A phenylalanine in a short loop between helices is the most distinctive residue of this site on an XRE-family transcriptional regulator from Thermoanaerobacter. The binder is an antibody Fv, numbered sequentially along each chain.

Target: MDGFYSDLEAFGEELKNIRKSLGLSQSDVTEQVFISRDTLRKFENGKVIPKQETLDLLSHLYECKSIASSSHSQTRGTVPFI

Starting design: VH: EVQLQQSGPELVQPGASVKISCKTSGYNFTDFVMHWVKQSHGKSLEWIGGISSLLDKTSYKQSFKDKATLTVDKSSSTAYMELNSLTSEDSAVYYCATRGFAYWGQGTLVTVSA VL: DILLTQSPAILSVSPGERVSFSCRASQSVGDDLHWFQQRINGSPRLLIEYATTLVSGIPSRFSGSGSGTDFTLTINSVESEDIADYYCQQWFNSTATFGSGTKLEIK

Predicted starting complex, target first:
């Protein structure tokens, strides 16, 4: 039980850190992924597991933003979970 | 600065289709979802749907899935909404809005004549 | 779907009075609750975002409060230009919903 929740909290924290590293607010994300800011907060706090479709959209968004902020090496723009 | 300019009023026959445009300027078109909102005379606002040009993803309110089709033309920074099979219940003002509903177009009156 | 219930349907006040608009959500929306003004023949105008944040360019007589299910828009001292319809709006669970609105009349 506790191990599962720790993994979920770690995943949520990783999502949050990726977003912040790209300079994106929660609103910047929710305006592109069709989820509320409260829902994104729950994902990032490890309270709710995102559906695969939502994870794919988040990955797509973060990849797009990473490419826009870095036009050089793949290693600089790589999003860890995609 | 940010401007959303909608196409002009439409007077159409029942059963026809109409395509409303929303031309944008003053921001990067792919930064924000474009939303569409219906307002029937004397009634509240109804969200129709939104389109992300960045992700090529569209979301619709269920009641509008068979009524409205949202598209974009990134090269002209223009969003479109097509309404099909028009009835008198579709007579309304239609708005485009973006950046979390912070910026709105001027509205497009659609009148479906009986 | 989340239902937003606005009350009352009509507020009638004199210039300079304090007025409050109520919006109740059928389930918690956190702070994803926003307020709009619509003057006759005008487009909606965002006043308050995320329950309490006054939008740039909106007069300071407007304020918002609340979280979860109960939200309030307040005009501290009503001016004649505030004659309008006022709507709350939420965007929880990927669909946007507007309340039925409250009409403000000035006596």
């Amino acid at each position: 039980m506790d191990g599962f929740y720790s993994d979920l909290e770690a995943f949520g924290e990783e999502l949050k850190n990726i977003r912040k590293s790209l300079g994106l607010s929660q609103s910047d994300v929710t305006e592109q992924v069709f989820i509320s800011r409260d829902t994104l907060r729950k994902f990032e706090n490890g309270k709710v597991i995102p559906k695969q479709e939502t994870l794919d959209l988040l990955s797509h968004l973060y990849e797009c933003k990473s490419i826009a902020s870095s036009s050089h090496s793949q290693t600089r723009g790589t999003v860890p979970f995609i | 600065e940010v401007q959303l300019q909608q196409s002009g009023p439409e007077l159409v026959q029942p059963g026809a289709s109409v395509k409303i445009s929303c031309k944008t300027s003053g921001y990067n078109f792919t930064d924000f979802v474009m939303h569409w909102v219906k307002q029937s005379h004397g009634k509240s606002l109804e969200w129709i749907g939104g389109i992300s040009s960045l992700l090529d993803k569209t979301s619709y309110k269920q009641s509008f899935k068979d009524k409205a089709t949202l598209t974009v033309d990134k090269s002209s920074s223009t969003a479109y909404m097509e309404l099909n099979s028009l009835t008198s219940e579709d007579s309304a003002v239609y708005y485009c809005a973006t950046r979390g509903f912070a910026y709105w177009g001027q509205g497009t009156l659609v009148t479906v004549s009986a | 779907d989340i239902l937003l219930t606005q009350s009352p349907a009509i507020l009638s006040v004199s210039p300079g009075e304090r007025v409050s608009f109520s919006c109740r959500a059928s389930q918690s929306v956190g702070d994803d609750l926003h307020w709009f003004q619509q003057r006759i023949n005008g487009s909606p105008r965002l006043l308050i975002e995320y329950a309490t944040t006054l939008v740039s360019g909106i007069p300071s007589r407007f304020s918002g409060s609340g979280s979860g299910t109960d939200f309030t828009l307040t005009i501290n001292s009503v001016e004649s230009e505030d004659i309008a319809d006022y709507y709350c709006q939420q965007w929880f669970n990927s669909t946007a919903t507007f309340g039925s609105g409250t009409k403000l009349e000035i006596k």

All structures and outcomes here are computed, not measured, with each effect coming from a comparison of predicted interfaces.

At the start, that phenylalanine, target Phe34, lies against heavy-chain Val33, Ser52, Lys57 and Ser59 and light-chain Ser94. The heavy chain also meets target Glu31, Gln32, His60 and Leu61, while the light chain covers target Arg37 and Asp38. This design is the current lead until a trial improves on it.

When heavy-chain S52L and L55S and light-chain D31E and Y50H are introduced in the first trial, predicted binding is greatly weakened. The variant cannot be placed reliably, so its contacts are unknown. Possible costs include the hydrogen bond from heavy-chain Ser52 to target Gln32, which a leucine side chain cannot make, and the packing of heavy-chain Leu55.

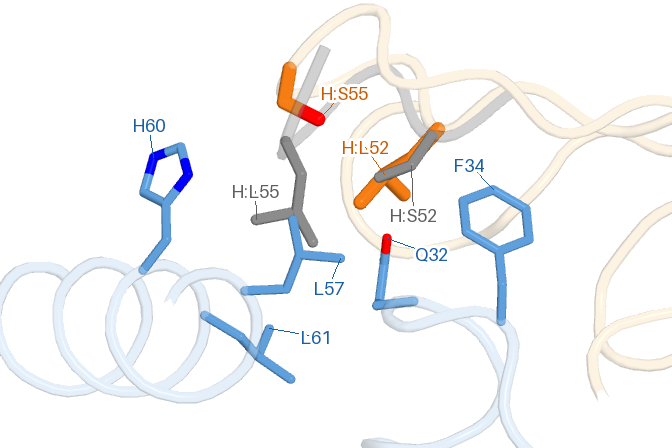
Heavy-chain L55S and S52L are overlaid on the earlier pose near target Gln32, Phe34, His60 and Leu61, with old side chains gray, new ones orange and target residues blue. The close-ups each come from a single predicted structure, whose polar contacts are dashed; the text goes by what most predictions agree on, which may be fewer bonds.

Built from the current lead, the light-chain D32L, W91V and N93V variant is the weaker predicted binder. Light-chain Leu32 gains packing against target Arg37, but Val91 on the same chain loses the tryptophan's contact with target Glu31. Losing the ring may outweigh the gain.

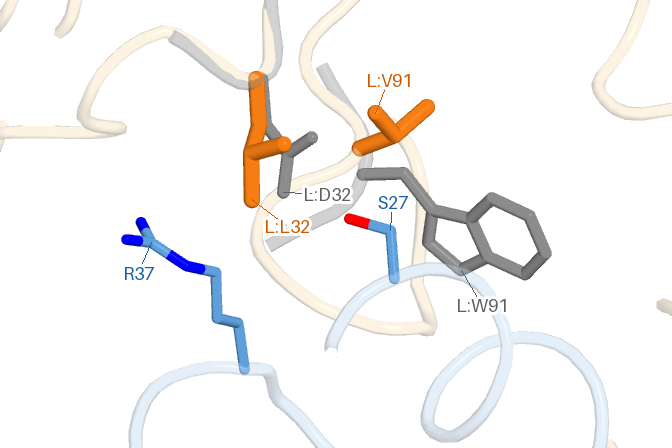
Light-chain D32L and W91V appear with target Ser27 and Arg37, the old binder overlaid on the new pose.

Introducing heavy-chain K57Y and light-chain F92G is predicted to raise binding. The tyrosine gives up a salt bridge to target Glu53, but hydrogen-bonds to the target's Gln32 backbone and rests against its Phe34 and Leu57. The glycine removes a ring from beside target Asp38, and light-chain Asp32 now meets target Ser36. An aromatic ring plausibly suits the hydrophobic patch better than the acidic one. Both replacements are carried forward.

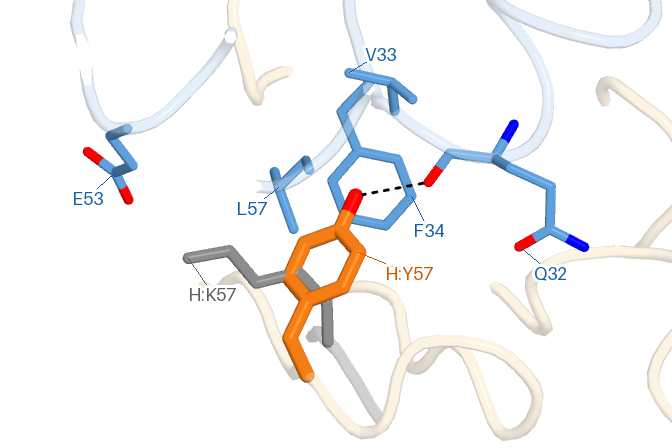
Heavy-chain K57Y is shown with target Gln32, Phe34, Glu53 and Leu57.

When heavy-chain H35W and Y57T and light-chain N93I enter the current lead, modelled binding is weakened. The tryptophan still contacts target Phe34, and the isoleucine remains peripheral. The threonine keeps target Leu57 but loses the target's Phe34 and Gln32, so its shorter reach is the likeliest cause.

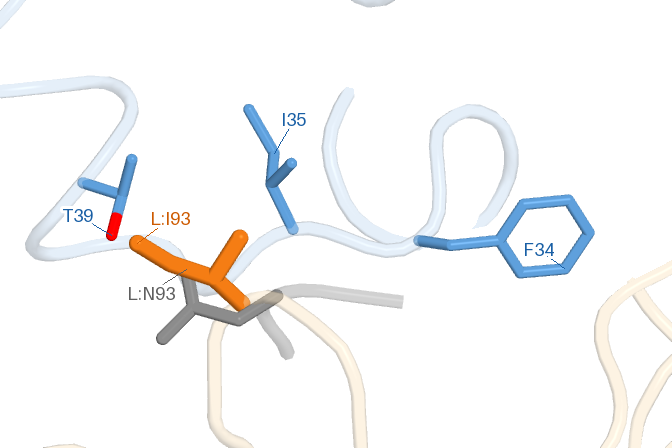
Light-chain N93I is shown with target Phe34, Ile35 and Thr39.

The variant with heavy-chain I51V and light-chain D32K is predicted to be much the weaker binder. No dependable pose emerges. Heavy-chain Ile51 only grazes the target in the current lead, whereas light-chain Asp32 hydrogen-bonds to the backbone of target Arg37 and Asp38. Lysine cannot accept such bonds and may be repelled by the arginine.

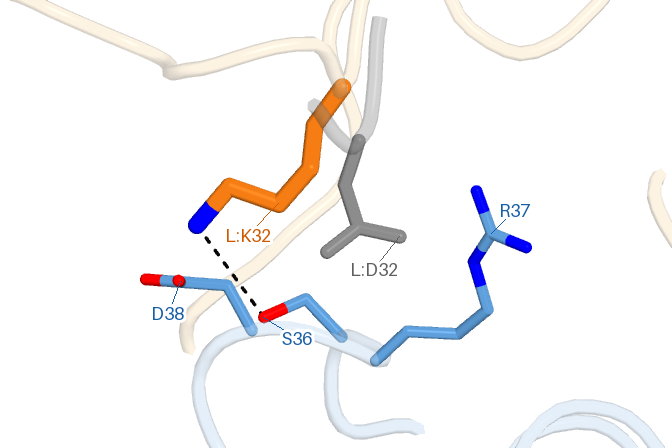
Light-chain D32K is shown with target Ser36, Arg37 and Asp38.

Introducing light-chain D32R and S94I sharply lowers predicted binding. The isoleucine preserves a main-chain hydrogen bond to target Phe34. The arginine still lies against target Ser36 but loses the aspartate's bonds to the target backbone, again suggesting that an acceptor belongs here.

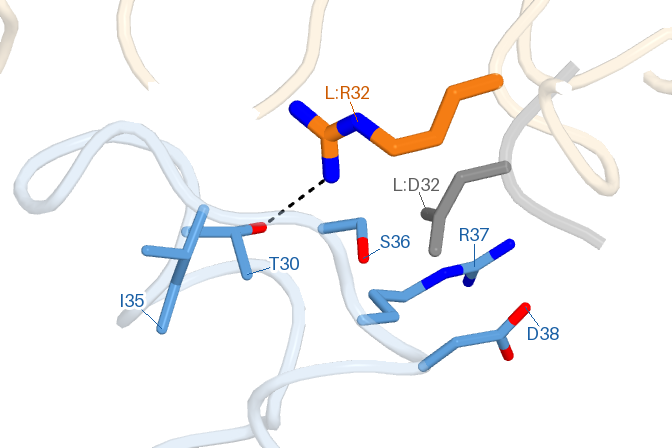
Light-chain D32R is shown with target Ser36, Arg37 and Asp38.

When heavy-chain F32Y, V33A and R99K are introduced, computed binding improves. The tyrosine stays against target Glu31, which the lysine only brushes, and the alanine keeps target Phe34 while releasing target Gln32. Elsewhere, hydrogen bonds form from the heavy-chain Gly100 backbone to target Glu31 and from heavy-chain Tyr57 to target Glu53. The smaller alanine may let the loops settle closer, though it is not tested alone. All three replacements are kept.

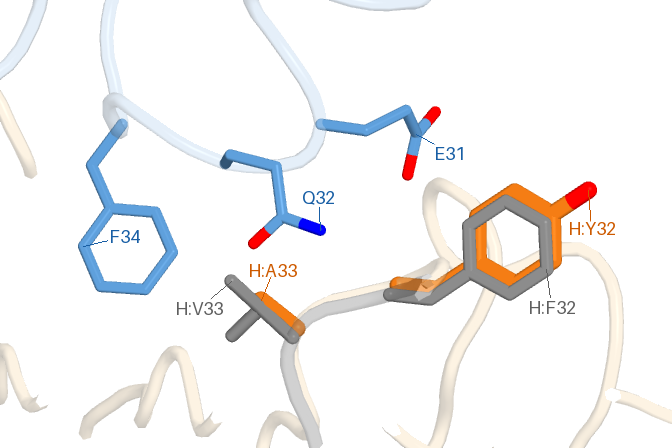
Heavy-chain V33A and F32Y are shown with target Glu31, Gln32 and Phe34.

The heavy-chain Y32W, L54F and L55F variant is modelled as a far weaker binder than the current lead. The phenylalanines still lie against the target helix bearing Leu61, but the tryptophan largely loses target Glu31, and heavy-chain Tyr57 loses its bond to target Glu53. The added bulk may disturb a close fit.

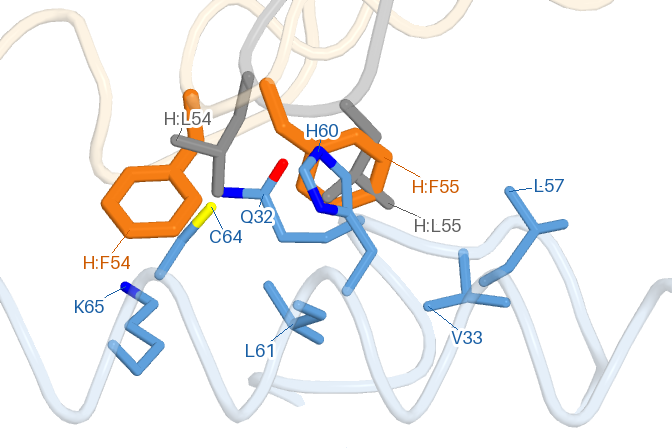
Heavy-chain L55F and L54F are shown with target Gln32, His60, Leu61, Cys64 and Lys65.

Introducing heavy-chain G100L and light-chain T95N is expected to raise binding. The leucine retains the backbone hydrogen bond to target Glu31 and adds packing against that residue. Light-chain position 95 makes no lasting contact before or after, so the leucine is the more visible explanation, though the trial does not separate them. Both join the current lead.

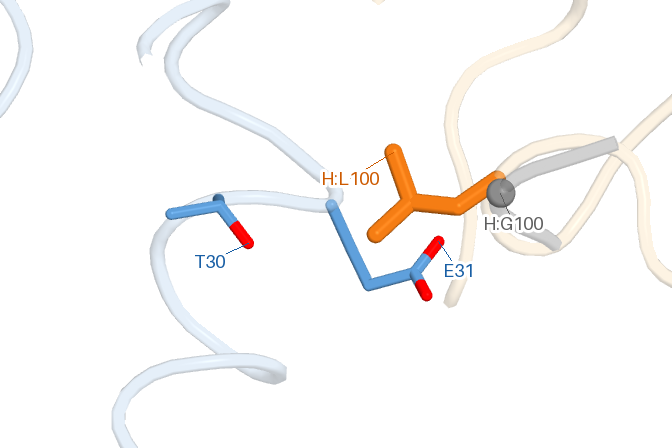
Heavy-chain G100L is shown with target Thr30 and Glu31.

When heavy-chain Y32H, A33Q and G50L are introduced, predicted binding falls steeply. The histidine hydrogen-bonds to target Glu31, the glutamine bonds to the target's Gln32 backbone, and the leucine reaches target Phe34. However, that phenylalanine loses packing from heavy-chain positions 33, 57 and 59, along with a hydrogen bond from light-chain Ser94. Larger residues seem to crowd its pocket.

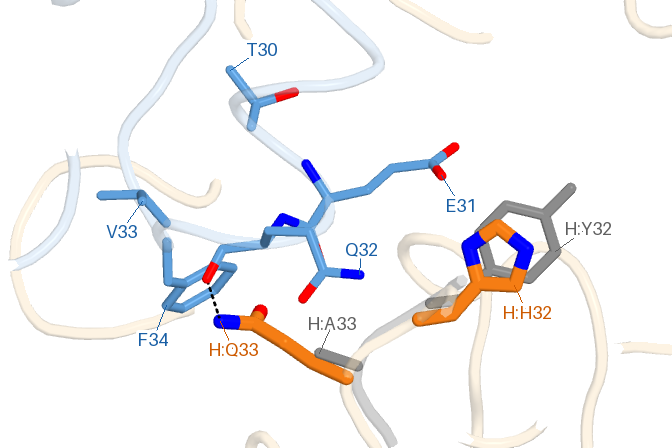
Heavy-chain A33Q and Y32H are shown with target Glu31, Gln32 and Phe34.

The variant combining heavy-chain L55K and Y57L with light-chain Y50F and S94Y is a much weaker predicted binder. The lysine abandons target Gln32, His60 and Leu61, and the new leucine misses target Phe34. Light-chain Phe50 stays on target Arg37, but light-chain Tyr94 trades bonds to the target's Phe34 backbone for contacts with its Ile35 and Lys51. These outlying gains apparently cannot repay the central losses.

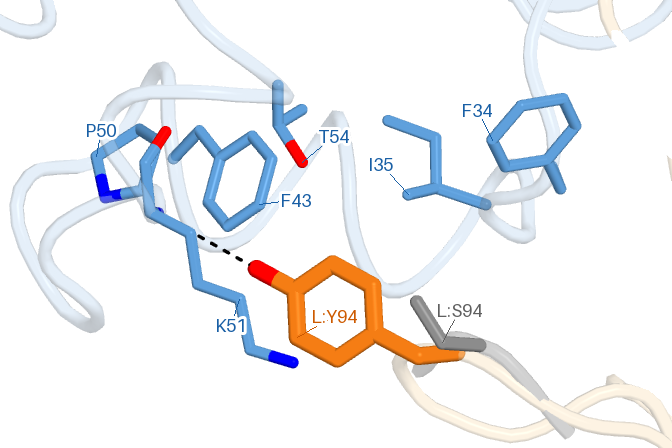
Light-chain S94Y appears with target Phe34, Ile35 and Lys51, the old binder overlaid on the new pose.

Introducing heavy-chain D31F and Y57I with light-chain G92M and S94I greatly lowers computed binding. The phenylalanine reaches target Ala68, heavy-chain Ile57 adds target Val33, and the methionine's backbone bonds to that of target Arg37. Meanwhile, light-chain position 94 loses its hydrogen bonds to target Phe34, and light-chain Asp32 loses its packing on target Ser36 and its bond to target Asp38. The light chain's grip on the loop probably suffers.

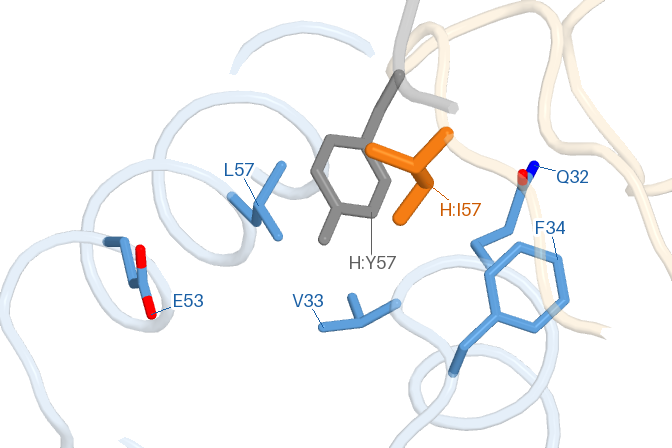
Heavy-chain Y57I is shown with target Val33, Phe34 and Leu57.

When heavy-chain Y57K, T58I and L100N and light-chain G30A are introduced, predicted binding is essentially unchanged. The lysine covers target Phe34 and Leu57 and restores the salt bridge to target Glu53, while the asparagine holds target Glu31 as leucine does. The alanine meets target Asp38, and the isoleucine stays off the target. These look like workable alternatives, but the current lead stands.

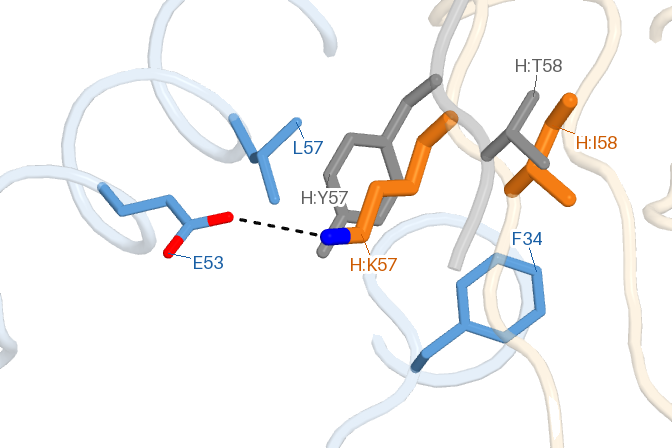
Heavy-chain Y57K and T58I are shown with target Phe34, Glu53 and Leu57.

The variant with heavy-chain T58I and light-chain G30A, W91Y and S94N is the stronger predicted binder. The tyrosine keeps the tryptophan's packing on target Phe34 and adds a hydrogen bond to the target's Thr30 backbone. Light-chain Asn94 retains only the main-chain bond to target Phe34, but light-chain Asn93 adds another. The isoleucine and alanine behave as in the previous, neutral trial, which hints that light-chain positions 91 and 94 matter more. All four replacements are carried forward.

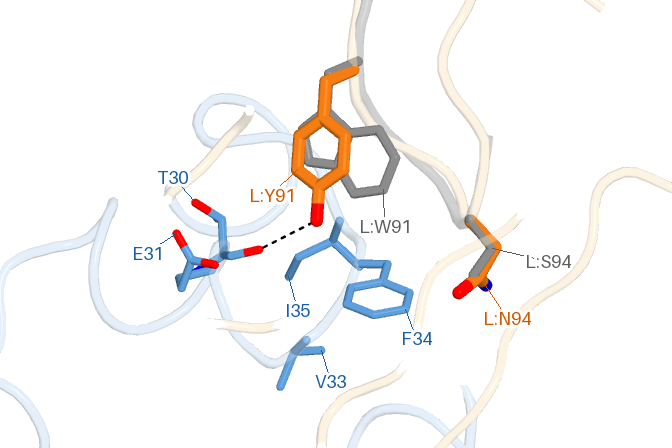
Light-chain W91Y and S94N are shown with target Thr30, Glu31 and Phe34.

Introducing heavy-chain S59T and light-chain N93G leaves modelled binding about the same. The threonine stays against target Phe34, while the glycine loses its backbone bond to that residue, and light-chain Tyr91 loses its bond to target Thr30. New packing by heavy-chain Ser52 and Leu55 may compensate. Neither replacement is kept.

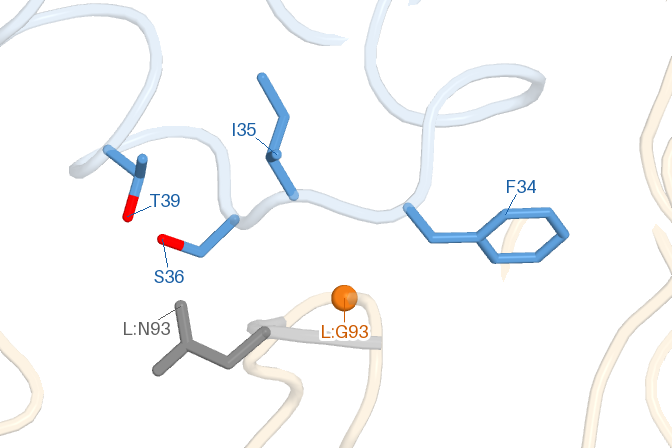
Light-chain N93G is shown with target Phe34, Ile35, Ser36 and Thr39.

When heavy-chain Y57I and L100G and light-chain G92Y and N93G are introduced, predicted binding is weakened. The isoleucine keeps target Phe34 and Leu57, and the tyrosine hydrogen-bonds to target Asp38 and Lys42. Yet heavy-chain Gly100 all but releases target Glu31, light-chain Gly93 leaves target Phe34, and light-chain Asp32 loses target Ser36 and its bond to target Arg37. Together, these losses probably outweigh the new bonds.

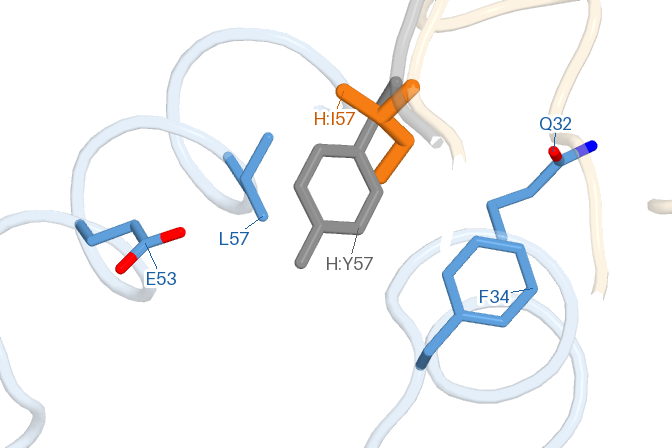
Heavy-chain Y57I is shown with target Gln32, Phe34, Glu53 and Leu57.

The best design overall comes from the fourteenth trial. It carries heavy-chain F32Y, V33A, K57Y, T58I, R99K and G100L and light-chain G30A, W91Y, F92G, S94N and T95N. Its interface is modelled with confidence, and it is predicted to bind far better than the starting design.

Final design: VH: EVQLQQSGPELVQPGASVKISCKTSGYNFTDYAMHWVKQSHGKSLEWIGGISSLLDYISYKQSFKDKATLTVDKSSSTAYMELNSLTSEDSAVYYCATKLFAYWGQGTLVTVSA VL: DILLTQSPAILSVSPGERVSFSCRASQSVADDLHWFQQRINGSPRLLIEYATTLVSGIPSRFSGSGSGTDFTLTINSVESEDIADYYCQQYGNNNATFGSGTKLEIK

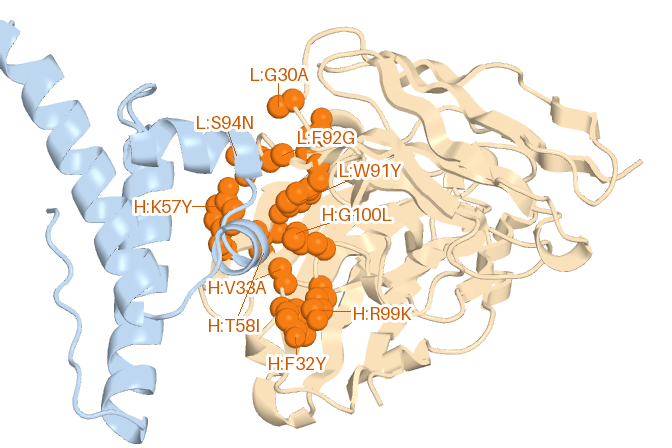
The whole final complex is shown with the target pale blue, the binder pale orange and side chains that differ from the start as orange spheres.

Because every trial combines replacements, preferences at single positions remain inferences. The predictions favor enclosing target Phe34 without crowding it: small residues at heavy-chain 33, 50 and 59, histidine at heavy-chain 35 and tyrosine at light-chain 91. Heavy-chain 57 suits tyrosine or lysine, both long and polar-tipped, spanning target Phe34 and Leu57. Light-chain 94 suits a compact polar residue whose backbone pairs with the target loop.

On one flank, the predictions favor heavy-chain Tyr32 and a leucine or asparagine at heavy-chain 100 against target Glu31, heavy-chain Ser52 bonding to target Gln32, and heavy-chain Leu54 and Leu55 along the target helix from His60 to Cys64. On the other, they favor light-chain Asp32 accepting backbone hydrogen bonds from target Arg37 and Asp38, despite the nearby like charge, with light-chain Asp31 and Tyr50 holding the arginine's side chain.

They disfavor a positive charge at light-chain 32, bulk at light-chain 92 or 94, and new peripheral contacts gained at the expense of those around target Glu31, Phe34 and Ser36.